Reading side chain substitutions in a nanobody against a GNAT acetyltransferase

A protein surface that mixes nonpolar side chains, exposed backbone and charged groups poses a chemical problem: a binder has to cover the oily parts while compensating the polar groups for the water they lose. The target here, a GNAT family acetyltransferase from Halobacteriales, presents such a site across helices, strands and loops.

Target sequence: MTTVRSATPGEYPAVRSILNAAMLTVPSGLLARGSVLVACDDDRILGGLVLVGDSIEAVAVRPGRRGQGLGTALIERAAARRPRLRAGFDPSVRPFYDSLGFDITCDDGRCEGVLDAG

Starting nanobody sequence: EVQLVESGGGLVQPGGSLTLSCAASGFTVSDYIMAWYRQAPGKKRELVAAILTDGAAYYMDSVKGRFTISRDNAKNSVYLQMNSLRAEDTAVYYCARIDGLMGNNFSWGQGTLVTVSS

A model of the two together, with the target as the first chain:
Amino acid sequence: MTTVRSATPGEYPAVRSILNAAMLTVPSGLLARGSVLVACDDDRILGGLVLVGDSIEAVAVRPGRRGQGLGTALIERAAARRPRLRAGFDPSVRPFYDSLGFDITCDDGRCEGVLDAG
Amino acid sequence: EVQLVESGGGLVQPGGSLTLSCAASGFTVSDYIMAWYRQAPGKKRELVAAILTDGAAYYMDSVKGRFTISRDNAKNSVYLQMNSLRAEDTAVYYCARIDGLMGNNFSWGQGTLVTVSS
């Protein structure tokens, strides 16, 4: 059973490892200053999301899993915490954010999405 | 080793059709968002179409109704059916596996050239 919840500080190294494996730079102190969510299957962390204010600063899941489903679960849980979410991303992943209902504007090879969570 | 091999490009007259194929190895195509991109001379690489893990398809506006992305899980392959081709569709077409949820990591094929010319 996959659940999404806040990470504990003891889990931050695992979250950083997932983000780094997805080639995302994790600035010093980001996890401590942000709200960190994890997607877990029992005792194994499969994905992570870092939220700072209303902005998704990083989101990644382990390769070879149903990554779209885990990414969806992470973003939906973040949306439950904020009235509005923002994300910046490459046009290549626009279909994923479209499927989640983000209002997307793309300019010069960069996209920004806004999701009003209600 | 992850490999994506495109084929099916060529010279075609305006209004013609082509089918592009992307044979994948080293991973299961249904586990990832798979996409077709294109790059015209002097332009940035742009998303053309994507197929999500659940099979839902997304298209850029300029190709909607003319192009169809599909997936054959038994052959571990992704296809792009291109109909009603126009000169502005001339580009190198790339198959891509999307490795990151922020568009930060991709696995790319070598590309196949499509030329639409009288």

All structures and outcomes here come from computation, and none has been measured. Residues are numbered sequentially along each chain, without an antibody numbering scheme. Each design is made from and compared with the parent sequence, meaning the best one so far.

In the starting model, the nanobody's third binding loop, CDR3, lies against the target strand around Val59 and reaches target Leu24 and Asp90. CDR1, CDR2 and nearby framework residues meet the target helix that carries Ser92, Pro95 and Phe96.

Does Leu101Val, in CDR3, strengthen the binder's hold on the target?

Prediction: No, binding is expected to weaken. Leu101 rests against target Val59, Val61 and Phe96, and its backbone hydrogen bonds to target Tyr97. The valine design cannot be placed reliably, so its contacts are unknown. A shorter side chain that branches next to the backbone may fit this nonpolar patch less well. Leucine stays.

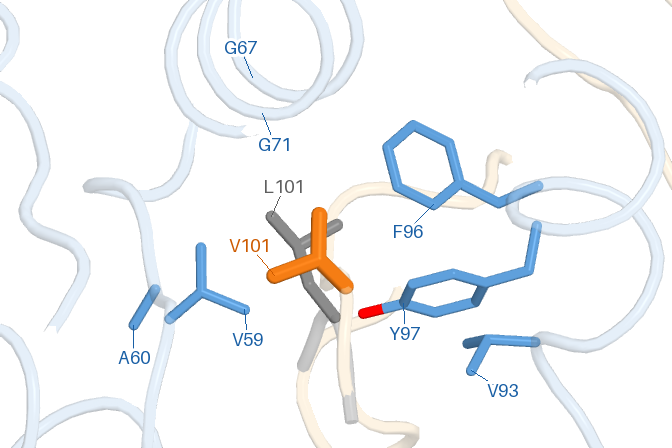
Leu101Val, with the old side chain in gray, the new one in orange, and target residues including Val59, Phe96 and Tyr97 in blue. Dashes in these pictures mark polar contacts in a single prediction; a bond that most other predictions lack is treated as absent in the text.

In the model, does Met102Leu in CDR3 tighten or loosen the complex?

Prediction: It tightens the modelled complex greatly. Methionine touches target Leu24, Glu57, Ala58 and Val59, whereas leucine sits against target Val59 and Phe89, keeping the backbone hydrogen bond to target Asp90. The more compact, less flexible side chain probably suits the space by these strands.

Contacts also shift elsewhere. Binder Asp31, Tyr32 and Ile33 gain target Gly64, Pro63 and Val93, respectively, while the losses include a hydrogen bond from binder Asn104 to target Ala22. This design becomes the parent sequence.

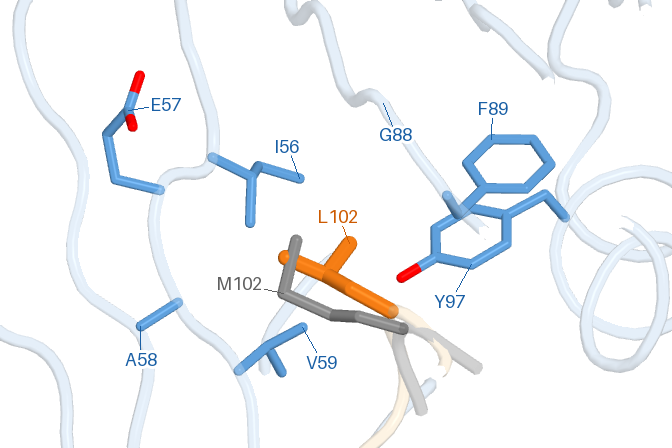
Met102Leu among target residues including Glu57, Ala58, Val59 and Phe89.

What is the binding outcome of Asn105Met, farther along CDR3?

Prediction: A large reduction in computed binding. Asparagine lies against target Leu24, and methionine meets target Met23 instead. Pairing nonpolar side chains sounds favorable, but the longer one may be hard to accommodate beside this target loop. The substitution is dropped.

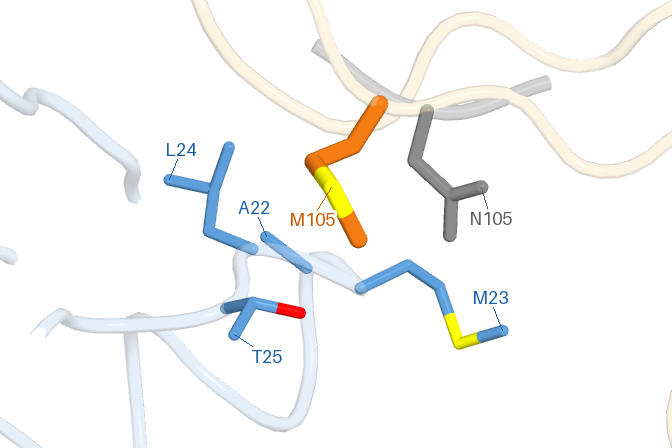
Asn105Met beside target Ala22, Met23, Leu24 and Thr25.

Do Tyr32Met in CDR1 and Tyr58Phe in CDR2 together strengthen the binder's hold?

Prediction: No, modelled binding becomes much weaker. Binder position 32 trades target Pro63 for Arg66, while Phe58 keeps the tyrosine's contacts with target Arg94 and Pro95. Binder Asp99 gains a salt bridge to target Arg66, but binder Asp31, Ala50 and Leu52 lose target Gly64, Ser92 and Gln68, respectively. The contacts change more at position 32, yet the paired design cannot assign the loss to either substitution. Both tyrosines stay.

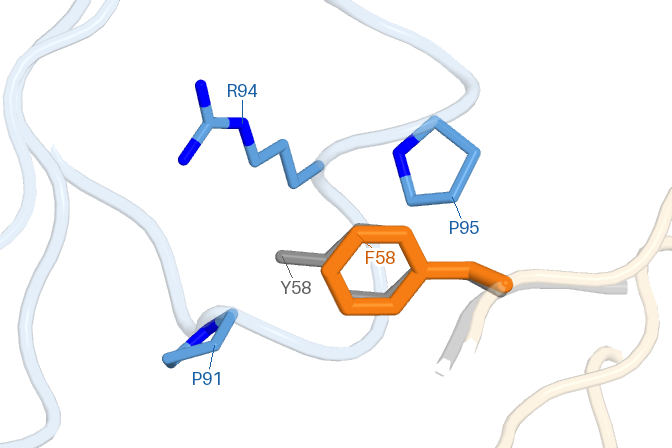
Tyr58Phe beside target Pro91, Arg94 and Pro95.

Does Asn105Thr tighten or loosen the modelled complex?

Prediction: Neither; the computed hold is about the same. In place of asparagine's contact with target Leu24, threonine touches target Met23 and hydrogen bonds to the backbone of target Ala22. A side chain of similar size seems tolerated, and the new bond may only repay the cost of displacing water. The parent sequence is unchanged.

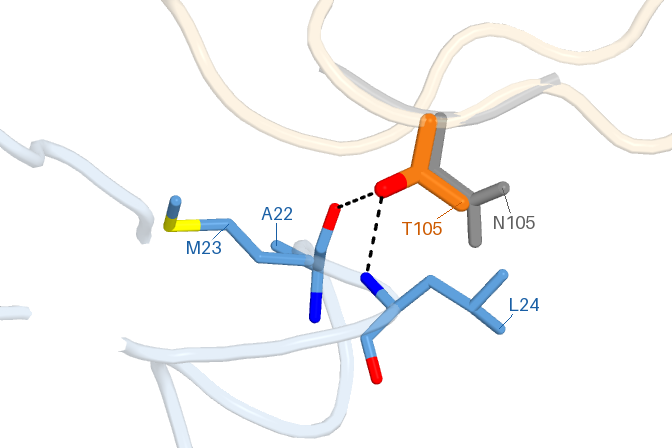
Asn105Thr beside target Ala22, Met23 and Leu24.

What happens to binding with Phe106Lys, near the end of CDR3?

Prediction: An improvement in modelled binding. Phenylalanine holds a nonpolar ring against the negatively charged target Asp90, whereas lysine forms a salt bridge with it. Binder Asn104 loses contact with target Med23's side of the site. The benefit could come from adding the charge, removing a poorly matched ring, or both. Lys106 joins the parent sequence.

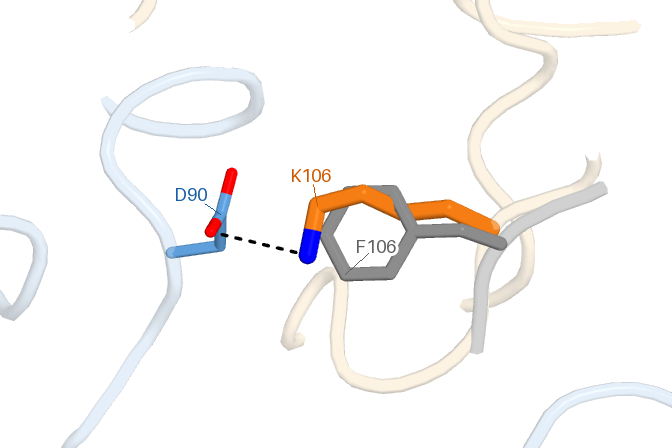
Phe106Lys beside target Asp90.

Does Gly100Asn, in CDR3, strengthen the hold on the target?

Prediction: No, computed binding gets weaker. Glycine only grazes target Ala22, Val59, Ala60 and Val93. Asparagine hydrogen bonds to the backbone of target Ala22 and touches target Leu24, but binder Asp99 loses that same alanine and binder Leu102 loses target Phe89. The local gain appears to come at the neighbors' expense, and the substitution is not kept.

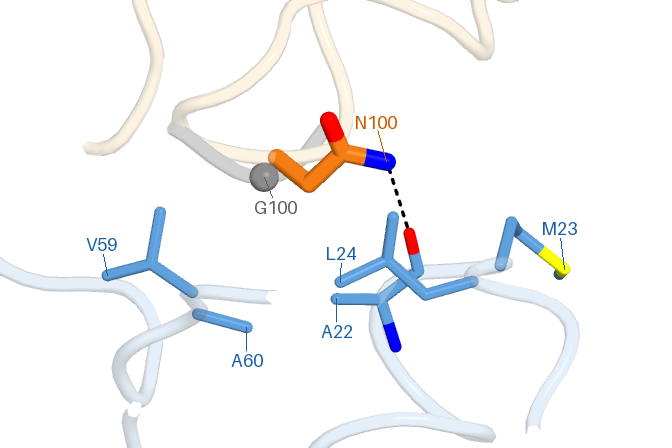
Gly100Asn among target Ala22, Met23, Leu24, Val59 and Ala60.

In the model, do Thr53Ala in CDR2 and Leu101Ile in CDR3 tighten or loosen the complex?

Prediction: They loosen the modelled complex greatly. In the parent sequence, Thr53 hydrogen bonds to target Gln68 through both side chain and backbone. Leu101 nestles against target Val59 and Phe96, with backbone hydrogen bonds to target Val59 and Tyr97. The new design has no dependable placement to inspect. Alanine removes a hydroxyl and isoleucine, like valine, branches next to the backbone, so either could be responsible. Neither is carried forward.

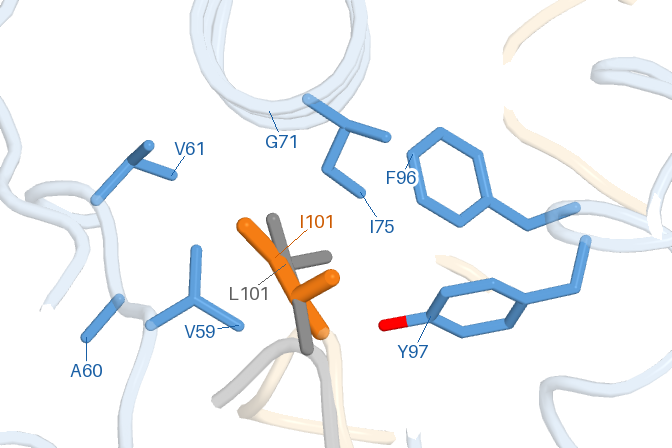
Leu101Ile among target residues including Val59, Val61, Phe96 and Tyr97.

What is the binding outcome of Tyr58Val?

Prediction: No meaningful shift in computed binding. Valine keeps the contact with target Pro95 and gives up target Arg94, while binder Leu52 gains target Phe96. The aromatic ring therefore seems dispensable at this part of the helix. With no advantage from valine, the parent sequence retains Tyr58.

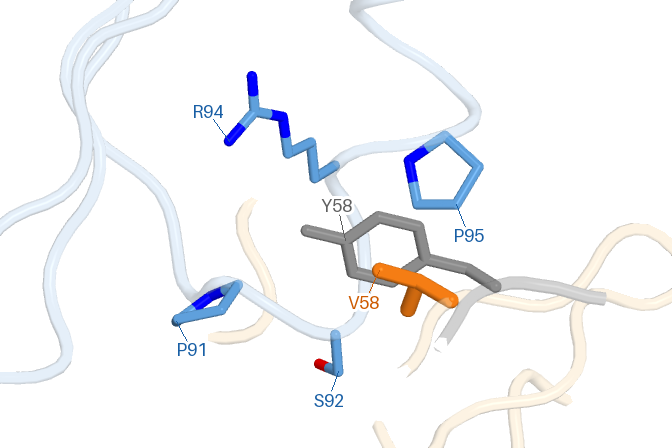
Tyr58Val beside target Pro91, Ser92, Arg94 and Pro95.

Does Tyr58Trp strengthen the binder's hold?

Prediction: No, binding is expected to weaken. Tryptophan also keeps target Pro95 and loses Arg94, but here the framework is affected. Binder Tyr37 loses its hydrogen bond to target Asp90, and binder Leu47 leaves target Pro91 and Ser92, although binder Thr53 gains a bond to the backbone of target Gln68. The larger ring may change how the nanobody sits on the helix. Tyrosine stays.

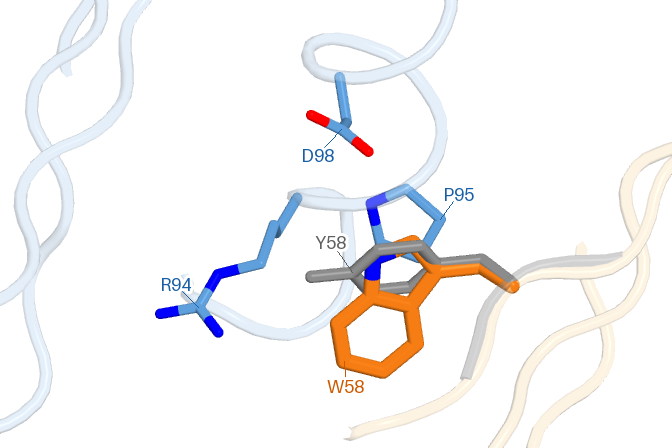
Tyr58Trp beside target Arg94, Pro95 and Asp98, with the old binder superimposed on the new pose.

Does Asn104Ser, in CDR3, tighten or loosen the modelled complex?

Prediction: Neither; the computed hold is essentially unchanged. Both side chains merely brush target Met23 and Leu24, so exchanging one small polar group for another probably has little to alter. The parent sequence keeps Asn104.

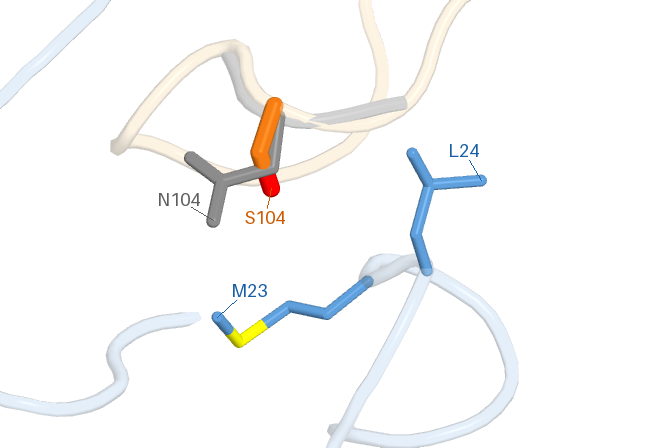
Asn104Ser beside target Met23 and Leu24.

What does Gly100Met do to binding?

Prediction: A large reduction in modelled binding. Glycine's faint contacts around target Ala22 and Val59 give way to a methionine contact with target Gly67. Binder Asn104 gains a hydrogen bond to target Arg110, and binder Asn105 gains one to the backbone of target Met23. These gains do not explain the decline, though the long side chain might force a less favorable loop arrangement. Methionine is not kept.

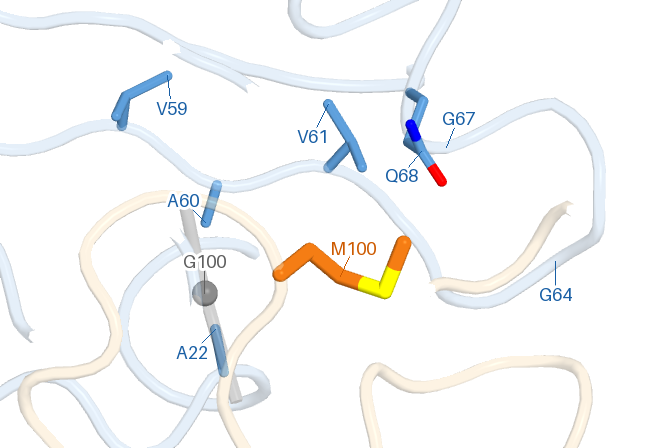
Gly100Met among target residues including Ala22, Val59, Ala60 and Gly67.

Do Ala57Thr in CDR2 and Gly100Asp in CDR3 together strengthen the hold?

Prediction: Yes, computed binding strengthens. Ala57 has no consistent target contact, and threonine just reaches target Pro95. Aspartate replaces glycine's glancing contacts by settling against target Met23. Elsewhere, binder Tyr37 and Asn104 gain hydrogen bonds to target Ser92 and Arg110, respectively, and binder Leu52 meets target Phe96.

The benefit may lie in this broader adjustment, and neither substitution can be credited alone. Position 100 evidently can carry a side chain in this setting, despite the asparagine and methionine results. Both substitutions enter the parent sequence.

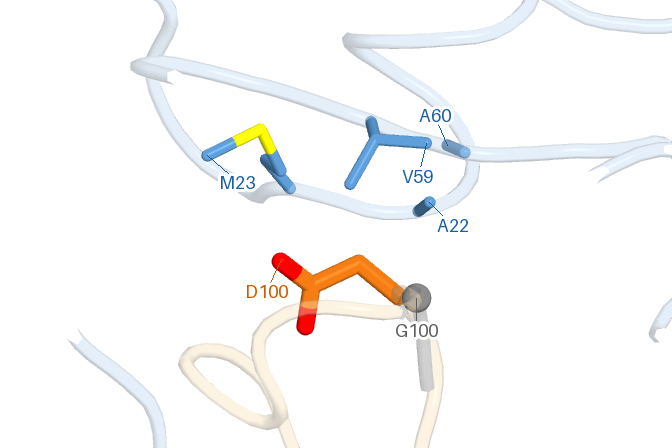
Gly100Asp among target Ala22, Met23, Val59 and Ala60.

In the model, does Asn105Gly tighten or loosen the complex?

Prediction: It tightens the modelled complex. In this parent sequence, Asn105 touches target Ala22 and Met23 and hydrogen bonds to that alanine's backbone. Glycine gives up the bond and only skims the target loop, while binder Asp100 gains target Leu24. With methionine much worse and threonine neutral, a reasonable inference is that less bulk or more backbone freedom here helps CDR3 settle. Gly105 is carried forward.

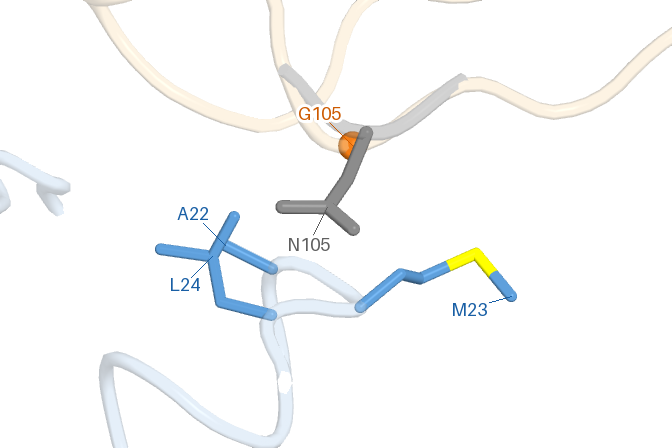
Asn105Gly beside target Ala22, Met23 and Leu24.

What is the binding outcome of Leu102Val?

Prediction: A reduction in computed binding. Valine preserves the contact with target Phe89 and the backbone hydrogen bond to target Asp90, but loses target Ala58 and Val59. It appears too short to span both strands as leucine does. Leu102 stays.

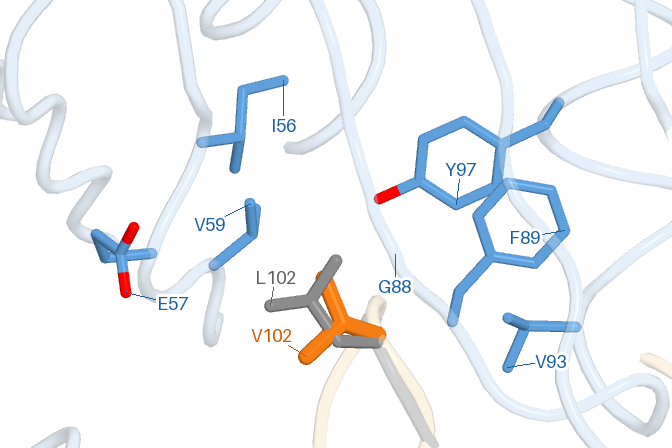
Leu102Val among target residues including Val59, Gly88 and Phe89.

Does combining Asp31Ile in CDR1 with Leu102Val strengthen the binder's hold?

Prediction: No, modelled binding gets weaker. Asp31 touches target Pro63 and Gly64, whereas isoleucine keeps only the proline. Val102 again loses target Ala58 and Val59. Since valine alone is unfavorable, it could account for the result, and isoleucine does not rescue it. Neither substitution is kept.

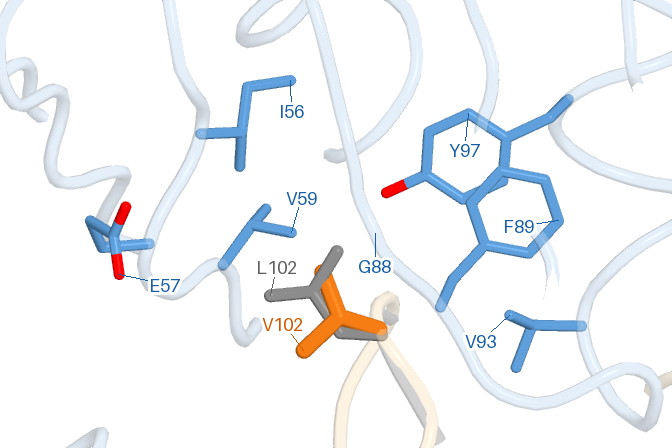
Leu102Val in the paired design, with target residues including Val59, Phe89 and Val93.

Does Lys106Ile tighten or loosen the modelled complex?

Prediction: Neither; computed binding stays roughly where it was. The salt bridge to target Asp90 disappears, and isoleucine makes only slight contact with target Met23. The earlier benefit of lysine may thus owe more to removing phenylalanine than to pairing charges, although the surrounding sequence has changed since then. Lys106 stays.

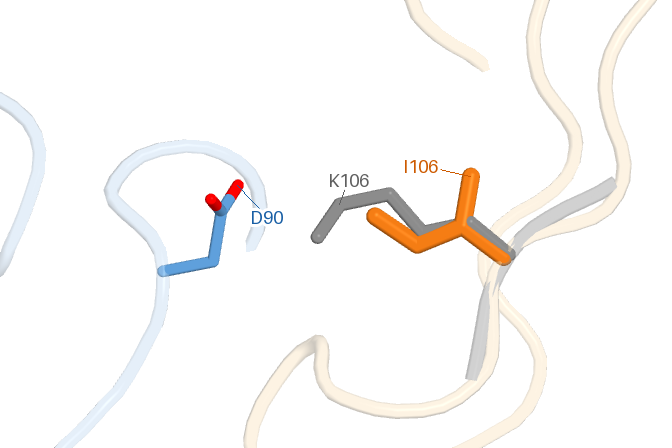
Lys106Ile shown with target Asp90.

The best design overall carries Ala57Thr, Gly100Asp, Met102Leu, Asn105Gly and Phe106Lys. It is predicted to bind far better than the starting nanobody, and its interface is modelled with confidence.

Final sequence: EVQLVESGGGLVQPGGSLTLSCAASGFTVSDYIMAWYRQAPGKKRELVAAILTDGATYYMDSVKGRFTISRDNAKNSVYLQMNSLRAEDTAVYYCARIDDLLGNGKSWGQGTLVTVSS

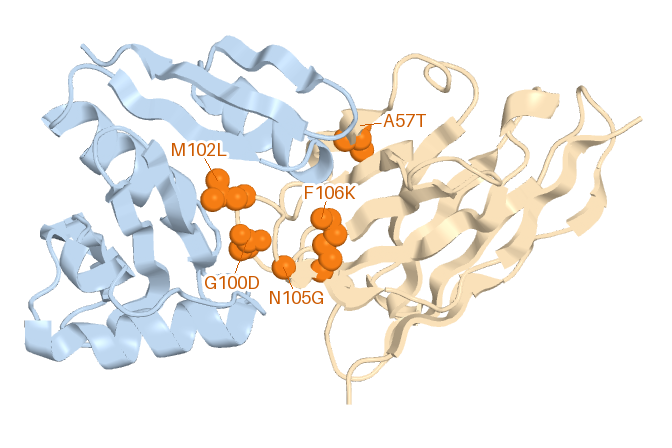
The whole final complex, with the target in pale blue, the binder in pale orange, and side chains that differ from the start as orange spheres.

For this target, the predictions favor an interface built around leucines at binder positions 101 and 102. The first covers target Val59 and Phe96, the second spans target Ala58, Val59 and Phe89, and their backbones hydrogen bond to target Val59, Tyr97 and Asp90. Shape seems to matter as well as nonpolar character, since valine is disfavored at both positions and methionine at 102.

Around this core, binder Leu47, Ala50, Leu52, Tyr58 and Ile98 cover the target helix from Pro91 to Phe96, while binder Asp31 and Tyr32 meet the target loop at Pro63. Binder Tyr37 hydrogen bonds to target Asp90 and Ser92, and binder Lys44 pairs with target Asp108. Most of these roles rest on modelled contacts alone. Position 58 accepts tyrosine or valine, but tryptophan is best avoided, as are the pairs Tyr32Met with Tyr58Phe and Thr53Ala with Leu101Ile.

In the rest of CDR3, the predictions favor glycine at 105, lysine or isoleucine in place of phenylalanine at 106, and aspartate at 100 when accompanied by Thr57. Position 104 takes asparagine or serine about equally. They disfavor asparagine at 100 and, more strongly, methionine at 100 or 105, even though each of these finds a new contact on the target.